# Mutating a Minibinder Against a YceI-like Protein

The starting design was a 71-residue minibinder that lay against loops and a helical stretch of its target, a lipid/polyisoprenoid-binding YceI-like domain-containing protein from Flavobacteriaceae. All structures and binding effects described here were computed, and none was measured.

Target sequence: MKIRLFLVVLICSVYVGNSQGSYKLSNKSILKINGSSTLHDWVVTANSKEGSMIILDGGKPNNLKIQVEVAQIKSEPGAAMDKKMHVALKEEECPNIYFESKVVKKMDGMENTYLVTGILNIAGVGLEIDIKSILKQFGGGYILKGFKEIKLRDFNIEPPTAMFGQIVVGELVTIDFNLIFE

Starting design: NPQEEYNRYMIRVFEELKRIIERLIEAAEKNGGKSPFAKGMSPEERKKLLELLKETRDDAKDHIRFFKLQL

This is the structural model for those sequences.
Amino acid sequence: MKIRLFLVVLICSVYVGNSQGSYKLSNKSILKINGSSTLHDWVVTANSKEGSMIILDGGKPNNLKIQVEVAQIKSEPGAAMDKKMHVALKEEECPNIYFESKVVKKMDGMENTYLVTGILNIAGVGLEIDIKSILKQFGGGYILKGFKEIKLRDFNIEPPTAMFGQIVVGELVTIDFNLIFE
Amino acid sequence: NPQEEYNRYMIRVFEELKRIIERLIEAAEKNGGKSPFAKGMSPEERKKLLELLKETRDDAKDHIRFFKLQL
């Protein structure tokens, strides 16, 4: 009798899901930064990403944390552009860019859409930003998608230049993300 | 098409700029300040010029690659 009761309790424990789950950022996630210059548009990819997210009862995201290594933000064209970007981001003093959510609110009338408010830290400057994000359940985890436009000078970042200052990077950049949490 | 012609033109522009910059670097390094280009420069001034030239050469290389990726 005790063995049968133990097996039933064990099976019930397996079937009772968490009302709240903690999820880790997958390396399959995509985080890109799109920008402009006086000559052409450019894109860079954050190749090293870490993070976590909690999903509350009712499916709301909470405690979103994302960190990227500045040294692993890379362009397709080559090393000179990457080096200038890393210097502009003050990599030596501030090797990581990070975001931590403070408040998450479901957006009324929009399916699976949340306004994520948090602190974005770049180059030693932390600023509060709002990010409209769409949450999708996928497999045993979640996908968080969205974009955010920022101004480099709001973070005390001087837009880089090339070719004796003849090519000037635009101040506005757009962070595009497709974050997979498993 | 016009976009491909533009991209090929820009490749040629940056290739020529890179070649010119490479010759200036050679003149500044090999002549030890004897060339008219580097004449009258202190060692520190020559070092800064070489750093700028090498940076600009590398910028040109990146742009050659960028426009090739557009083809």

The binder's second helix supplied most of the interface. Its Leu52, Thr56, Asp59, Ala60 and His63 lay along the target loop bearing Ala162, Met163, Phe164 and Ile167. Binder Glu55 and Asp59 formed salt bridges with target Lys84, while binder Asp62 hydrogen-bonded to the backbone of Ala80 and Met81, near the start of a target helix. Farther along, binder Arg65, Phe66, Phe67 and Leu69 met the target loops containing Leu39, His40, Glu76 and Pro77. From the binder's first helix, Phe14 and Leu17 both reached target Met163.

(1) The first design combined H63F and R65A, a probable improvement in predicted binding. Binder His63 had packed only against target Ile167, whereas Phe63 also reached Leu39, His40, Ala162 and Met163, a largely nonpolar patch that plausibly suited a phenyl ring. Ala65 still touched target Pro77 but lacked the arginine's hydrogen bond to its backbone. Neither mutation could be credited alone, and both passed into the parent, the best design so far and the basis for further changes.

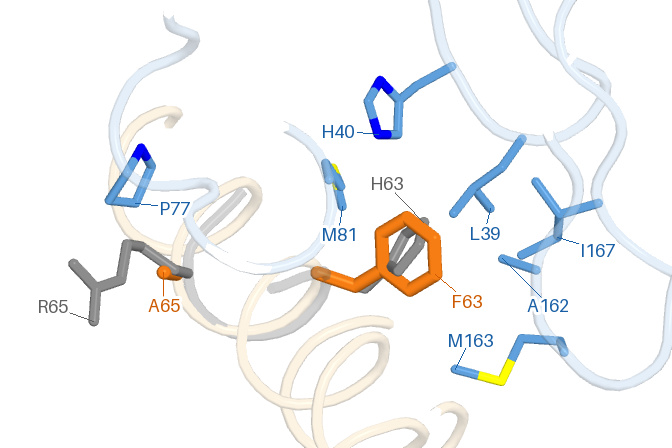
H63F and R65A near target Leu39, Pro77, Met163 and Ile167, with old side chains in gray, new ones in orange and target residues in blue. These views use one predicted model apiece and draw its polar contacts as dashes; a bond that most other predictions lack is treated as absent in the text.

(2) For D59F with F66E, the prediction was that binding deteriorated. Binder Phe59 packed against target Ala80, Met81, Lys84 and Ala162 but could not keep the salt bridge to Lys84. Glu66 stayed against target His40 and added a hydrogen bond. The new contacts apparently did not repay the loss of a charge pair at one site and a ring at the other. The parent was kept.

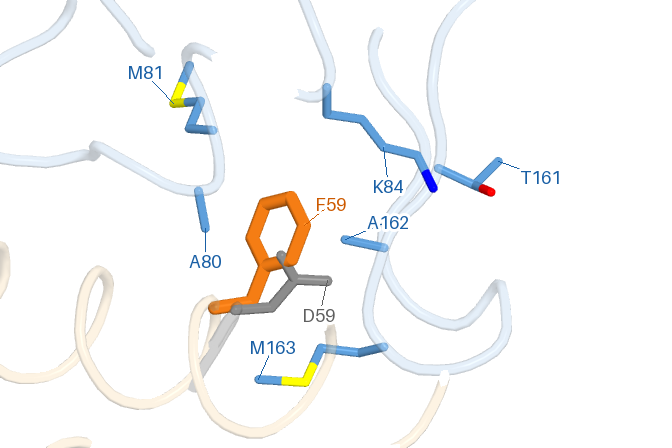
D59F beside target Ala80, Met81, Lys84 and Ala162.

(3) Assessed with D59Y and F63G, the binder fell far short of the parent in predicted binding. It could not be placed reliably on the target, so its new contacts were unknown. The pair removed both the acid facing target Lys84 and the ring covering the nonpolar patch, and either loss may have mattered.

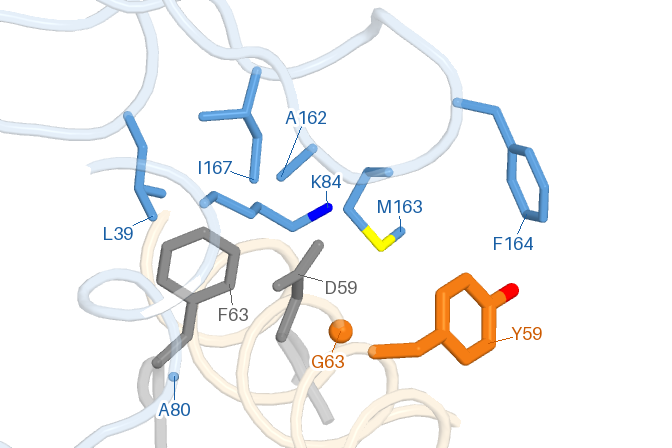
D59Y and F63G with target Leu39, Lys84, Met163 and Ile167.

(4) In silico, L53R with F67V sharply lowered the expected affinity, and no dependable arrangement of the complex emerged. In the parent, Leu53 had only grazed target Phe164, while Phe67 had rested on target Leu39. Valine may have been too short to reach Leu39, or arginine may have disturbed the binder's own packing. Both were discarded.

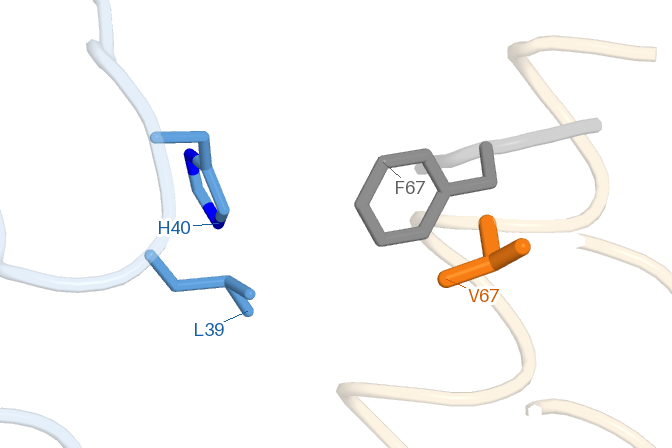
F67V beside target Leu39 and His40.

(5) D59E with F66W gave a probable gain in modelled binding. Binder Glu59 preserved the salt bridge to target Lys84 and made a hydrogen bond to the Met163 backbone that the parent's aspartate lacked. Trp66 touched target Pro77 as well as His40, where phenylalanine had met only His40. Each mutation extended a side chain while conserving its character, which may explain their joint benefit. This design became the parent.

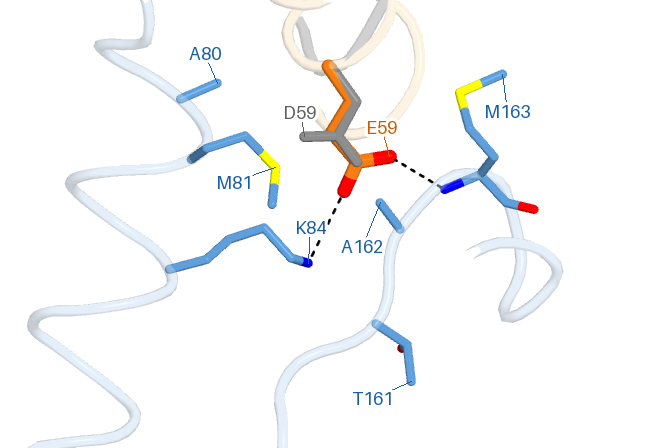
D59E with target Lys84, Ala162 and Met163.

(6) The computed verdict on D62I was that binding deteriorated greatly. Binder Asp62 had packed against target Gly78, Ala80 and Met81 and hydrogen-bonded to the backbone of the last two, but the isoleucine design had no trustworthy position on the target. A carboxylate suits the exposed amide groups at the start of a helix, and isoleucine's inability to cap them was a likely cause.

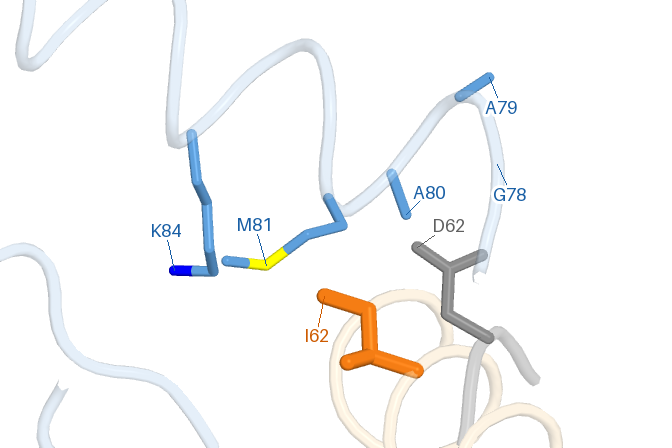
D62I near target Gly78, Ala79, Ala80 and Met81.

(7) With E55Y, the binder was predicted to underperform the parent by a wide margin. Tyr55 packed against target Ala80 and Lys84 and hydrogen-bonded to their backbone, replacing the salt bridge from Glu55 to Lys84. The result suggested that charge pairing was worth more here than added contact, and glutamate stayed.

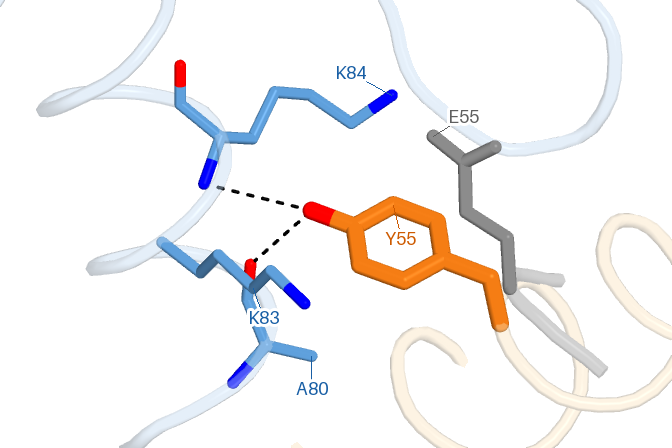
E55Y beside target Ala80, Lys83 and Lys84.

(8) By calculation, A65W lowered affinity for the target. Like the alanine before it, binder Trp65 packed only against target Pro77, so the large ring found no new partner. The contacts did not explain the decline, and alanine was retained.

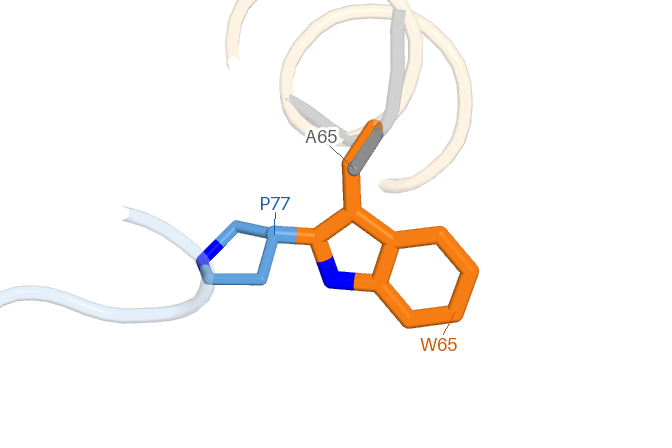
A65W beside target Pro77.

(9) T56G was a probable improvement in computed binding. Binder Thr56 had packed against target Met163 and Phe164, which glycine scarcely touched. However, binder Ala60 now met Met163, and Ile21 of the first helix met Phe164. Although glycine usually destabilizes a helix, removing the branched side chain may have let the target loop settle closer to the binder. This design became the parent.

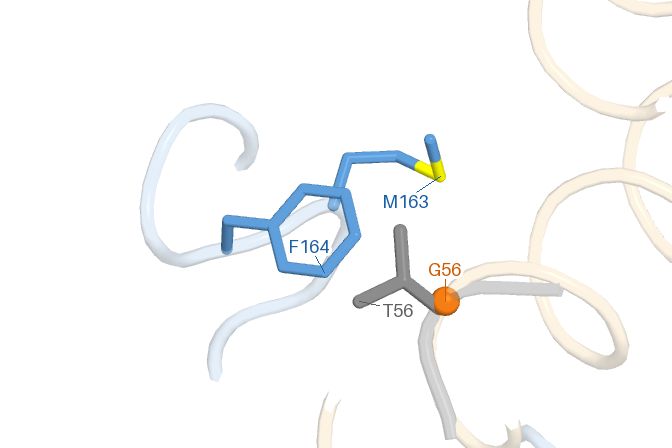
T56G beside target Met163 and Phe164.

(10) For E59K with A65R, the conclusion was a severe loss of predicted binding, with no reliable model of the complex. Lysine put a positive charge where binder Glu59 had paired with target Lys84, making repulsion a reasonable suspect. Arg65, replacing alanine beside target Pro77, had been accommodated in the starting design, though its share here could not be separated.

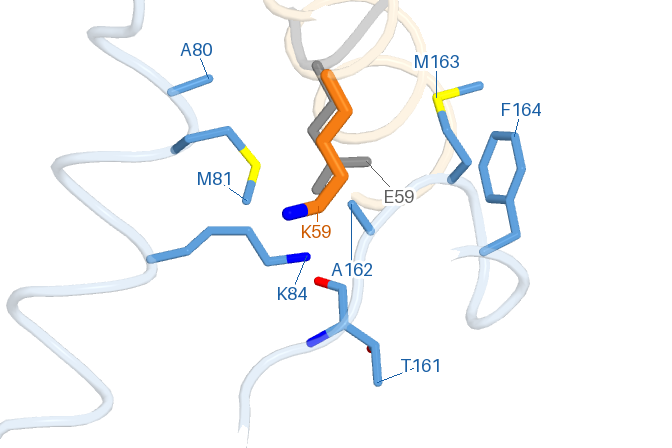
E59K, laid onto the parent's pose, with target Lys84, Ala162 and Met163.

(11) Carrying E55K and D62E, the binder underperformed the parent in the calculation. Lys55 replaced a salt bridge with a like charge close to target Lys84. Glu62 kept the hydrogen bonds to the backbone of target Ala80 and Met81 and added one to Ala79. The charge reversal seemed the likelier cause, but the longer acid was not tested alone, and neither was adopted.

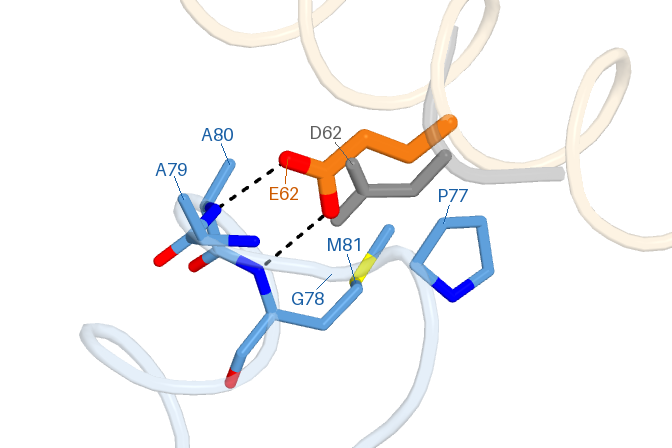
D62E near target Gly78, Ala79, Ala80 and Met81.

(12) In silico, E59R with L69V greatly reduced affinity and left the binder's placement uncertain. Arginine reversed the charge facing target Lys84, while valine shortened a side chain that had lain against target Glu76 and Pro77. This design alone could not distinguish the two effects.

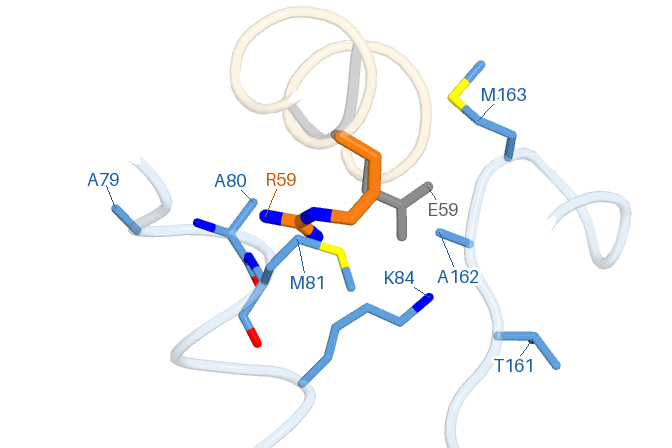
E59R, superimposed on the parent's pose, with target Met81, Lys84 and Met163.

(13) E59R by itself caused a large predicted impairment, again without a credible bound arrangement. L69V was therefore not needed for a loss of this kind. Binder Glu59 had both paired with target Lys84 and hydrogen-bonded to the Met163 backbone, and a positively charged side chain presumably suited this site poorly. The parent stood.

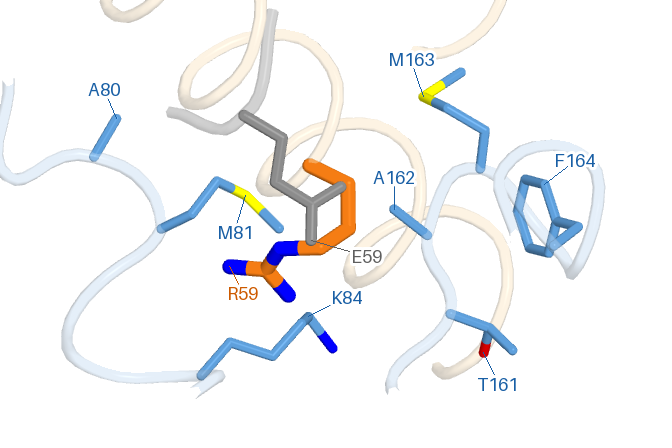
E59R with target Lys84, Ala162, Met163 and Phe164.

(14) The finding for G56W with F63V was that modelled binding deteriorated. Binder Trp56 gained packing against target Phe164, but Val63 touched only Leu39, giving up the phenylalanine's contacts with target Ala162, Met163 and Ile167. Poorer coverage of that patch, renewed bulk at position 56, or both could account for the result. Neither mutation was kept.

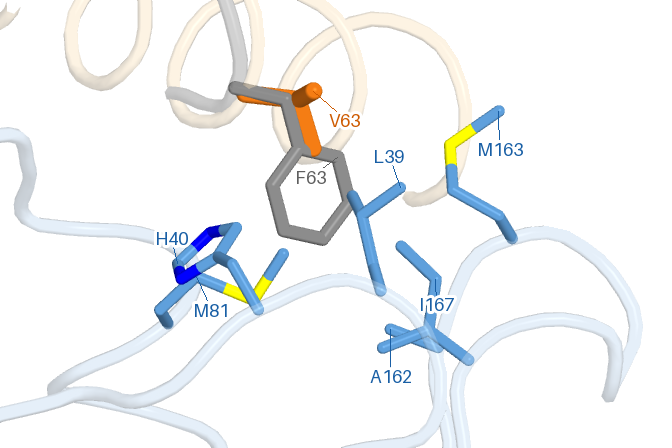
F63V among target Leu39, Ala162, Met163 and Ile167.

(15) Assessed with L52A and E59D, the binder was predicted to perform much like the parent, which was retained. Ala52 largely lost the leucine's contact with target Phe164. Asp59 maintained both the salt bridge to target Lys84 and the hydrogen bond to the Met163 backbone, suggesting that charge mattered more than length at this position.

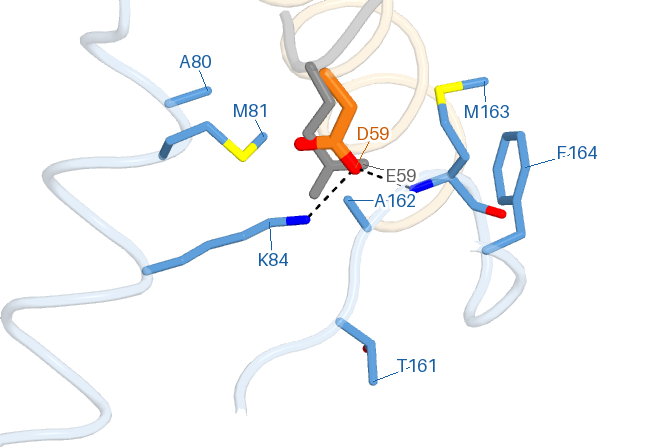
E59D with target Lys84, Ala162 and Met163.

(16) By calculation, L52K left affinity about the same. Binder Lys52 only brushed target Phe164, against which leucine had packed. Together with the preceding design, this implied that the contact contributed little. The parent was unchanged.

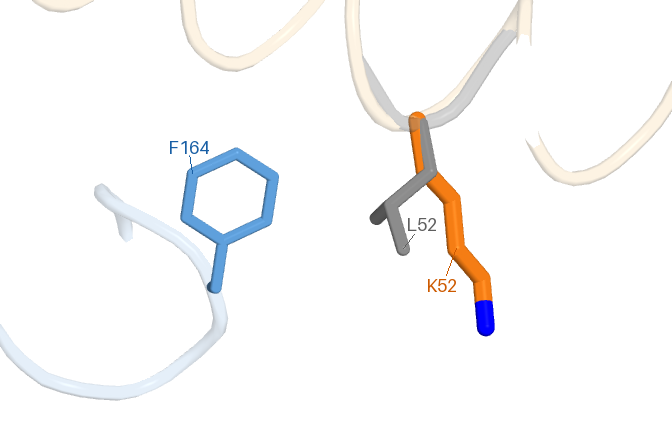
L52K beside target Phe164.

The best design overall was design 9, which carried T56G, D59E, H63F, R65A and F66W. Its predicted binding was far better than that of the starting design, and its interface was modelled with confidence.

Final design: NPQEEYNRYMIRVFEELKRIIERLIEAAEKNGGKSPFAKGMSPEERKKLLELLKEGRDEAKDFIAWFKLQL

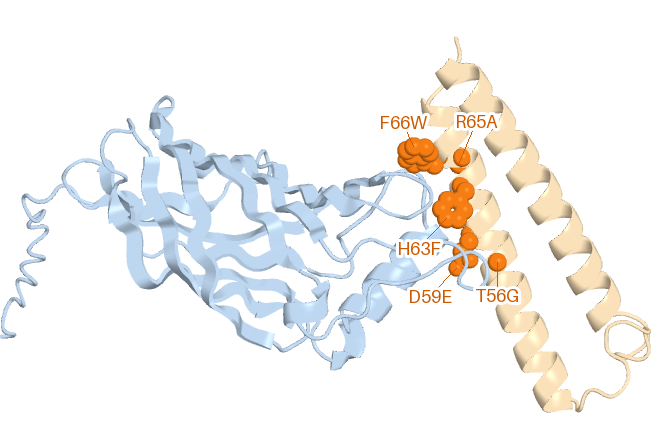
The final complex, with the target in pale blue, the binder in pale orange and side chains that differ from the start as orange spheres.

Against this target, the predictions favored three acidic side chains on the binder's second helix: glutamate at 55 and glutamate or aspartate at 59 to pair with target Lys84, and aspartate at 62 to meet the backbone of target Ala80 and Met81. Beside these, they favored phenylalanine at 63, over target Leu39, Ala162, Met163 and Ile167, and glycine at 56, apparently to leave room for target Met163 and Phe164. The best design also had binder Trp66 and Phe67 against the target's Leu39 and His40 loop, although all evidence for positions 63, 66 and 67 came from paired mutations. Position 52 tolerated change. The predictions disfavored positive or aromatic residues at 55 and 59, isoleucine at 62, tryptophan in place of alanine at 65, and designs that shrank the rings at 63 or 67.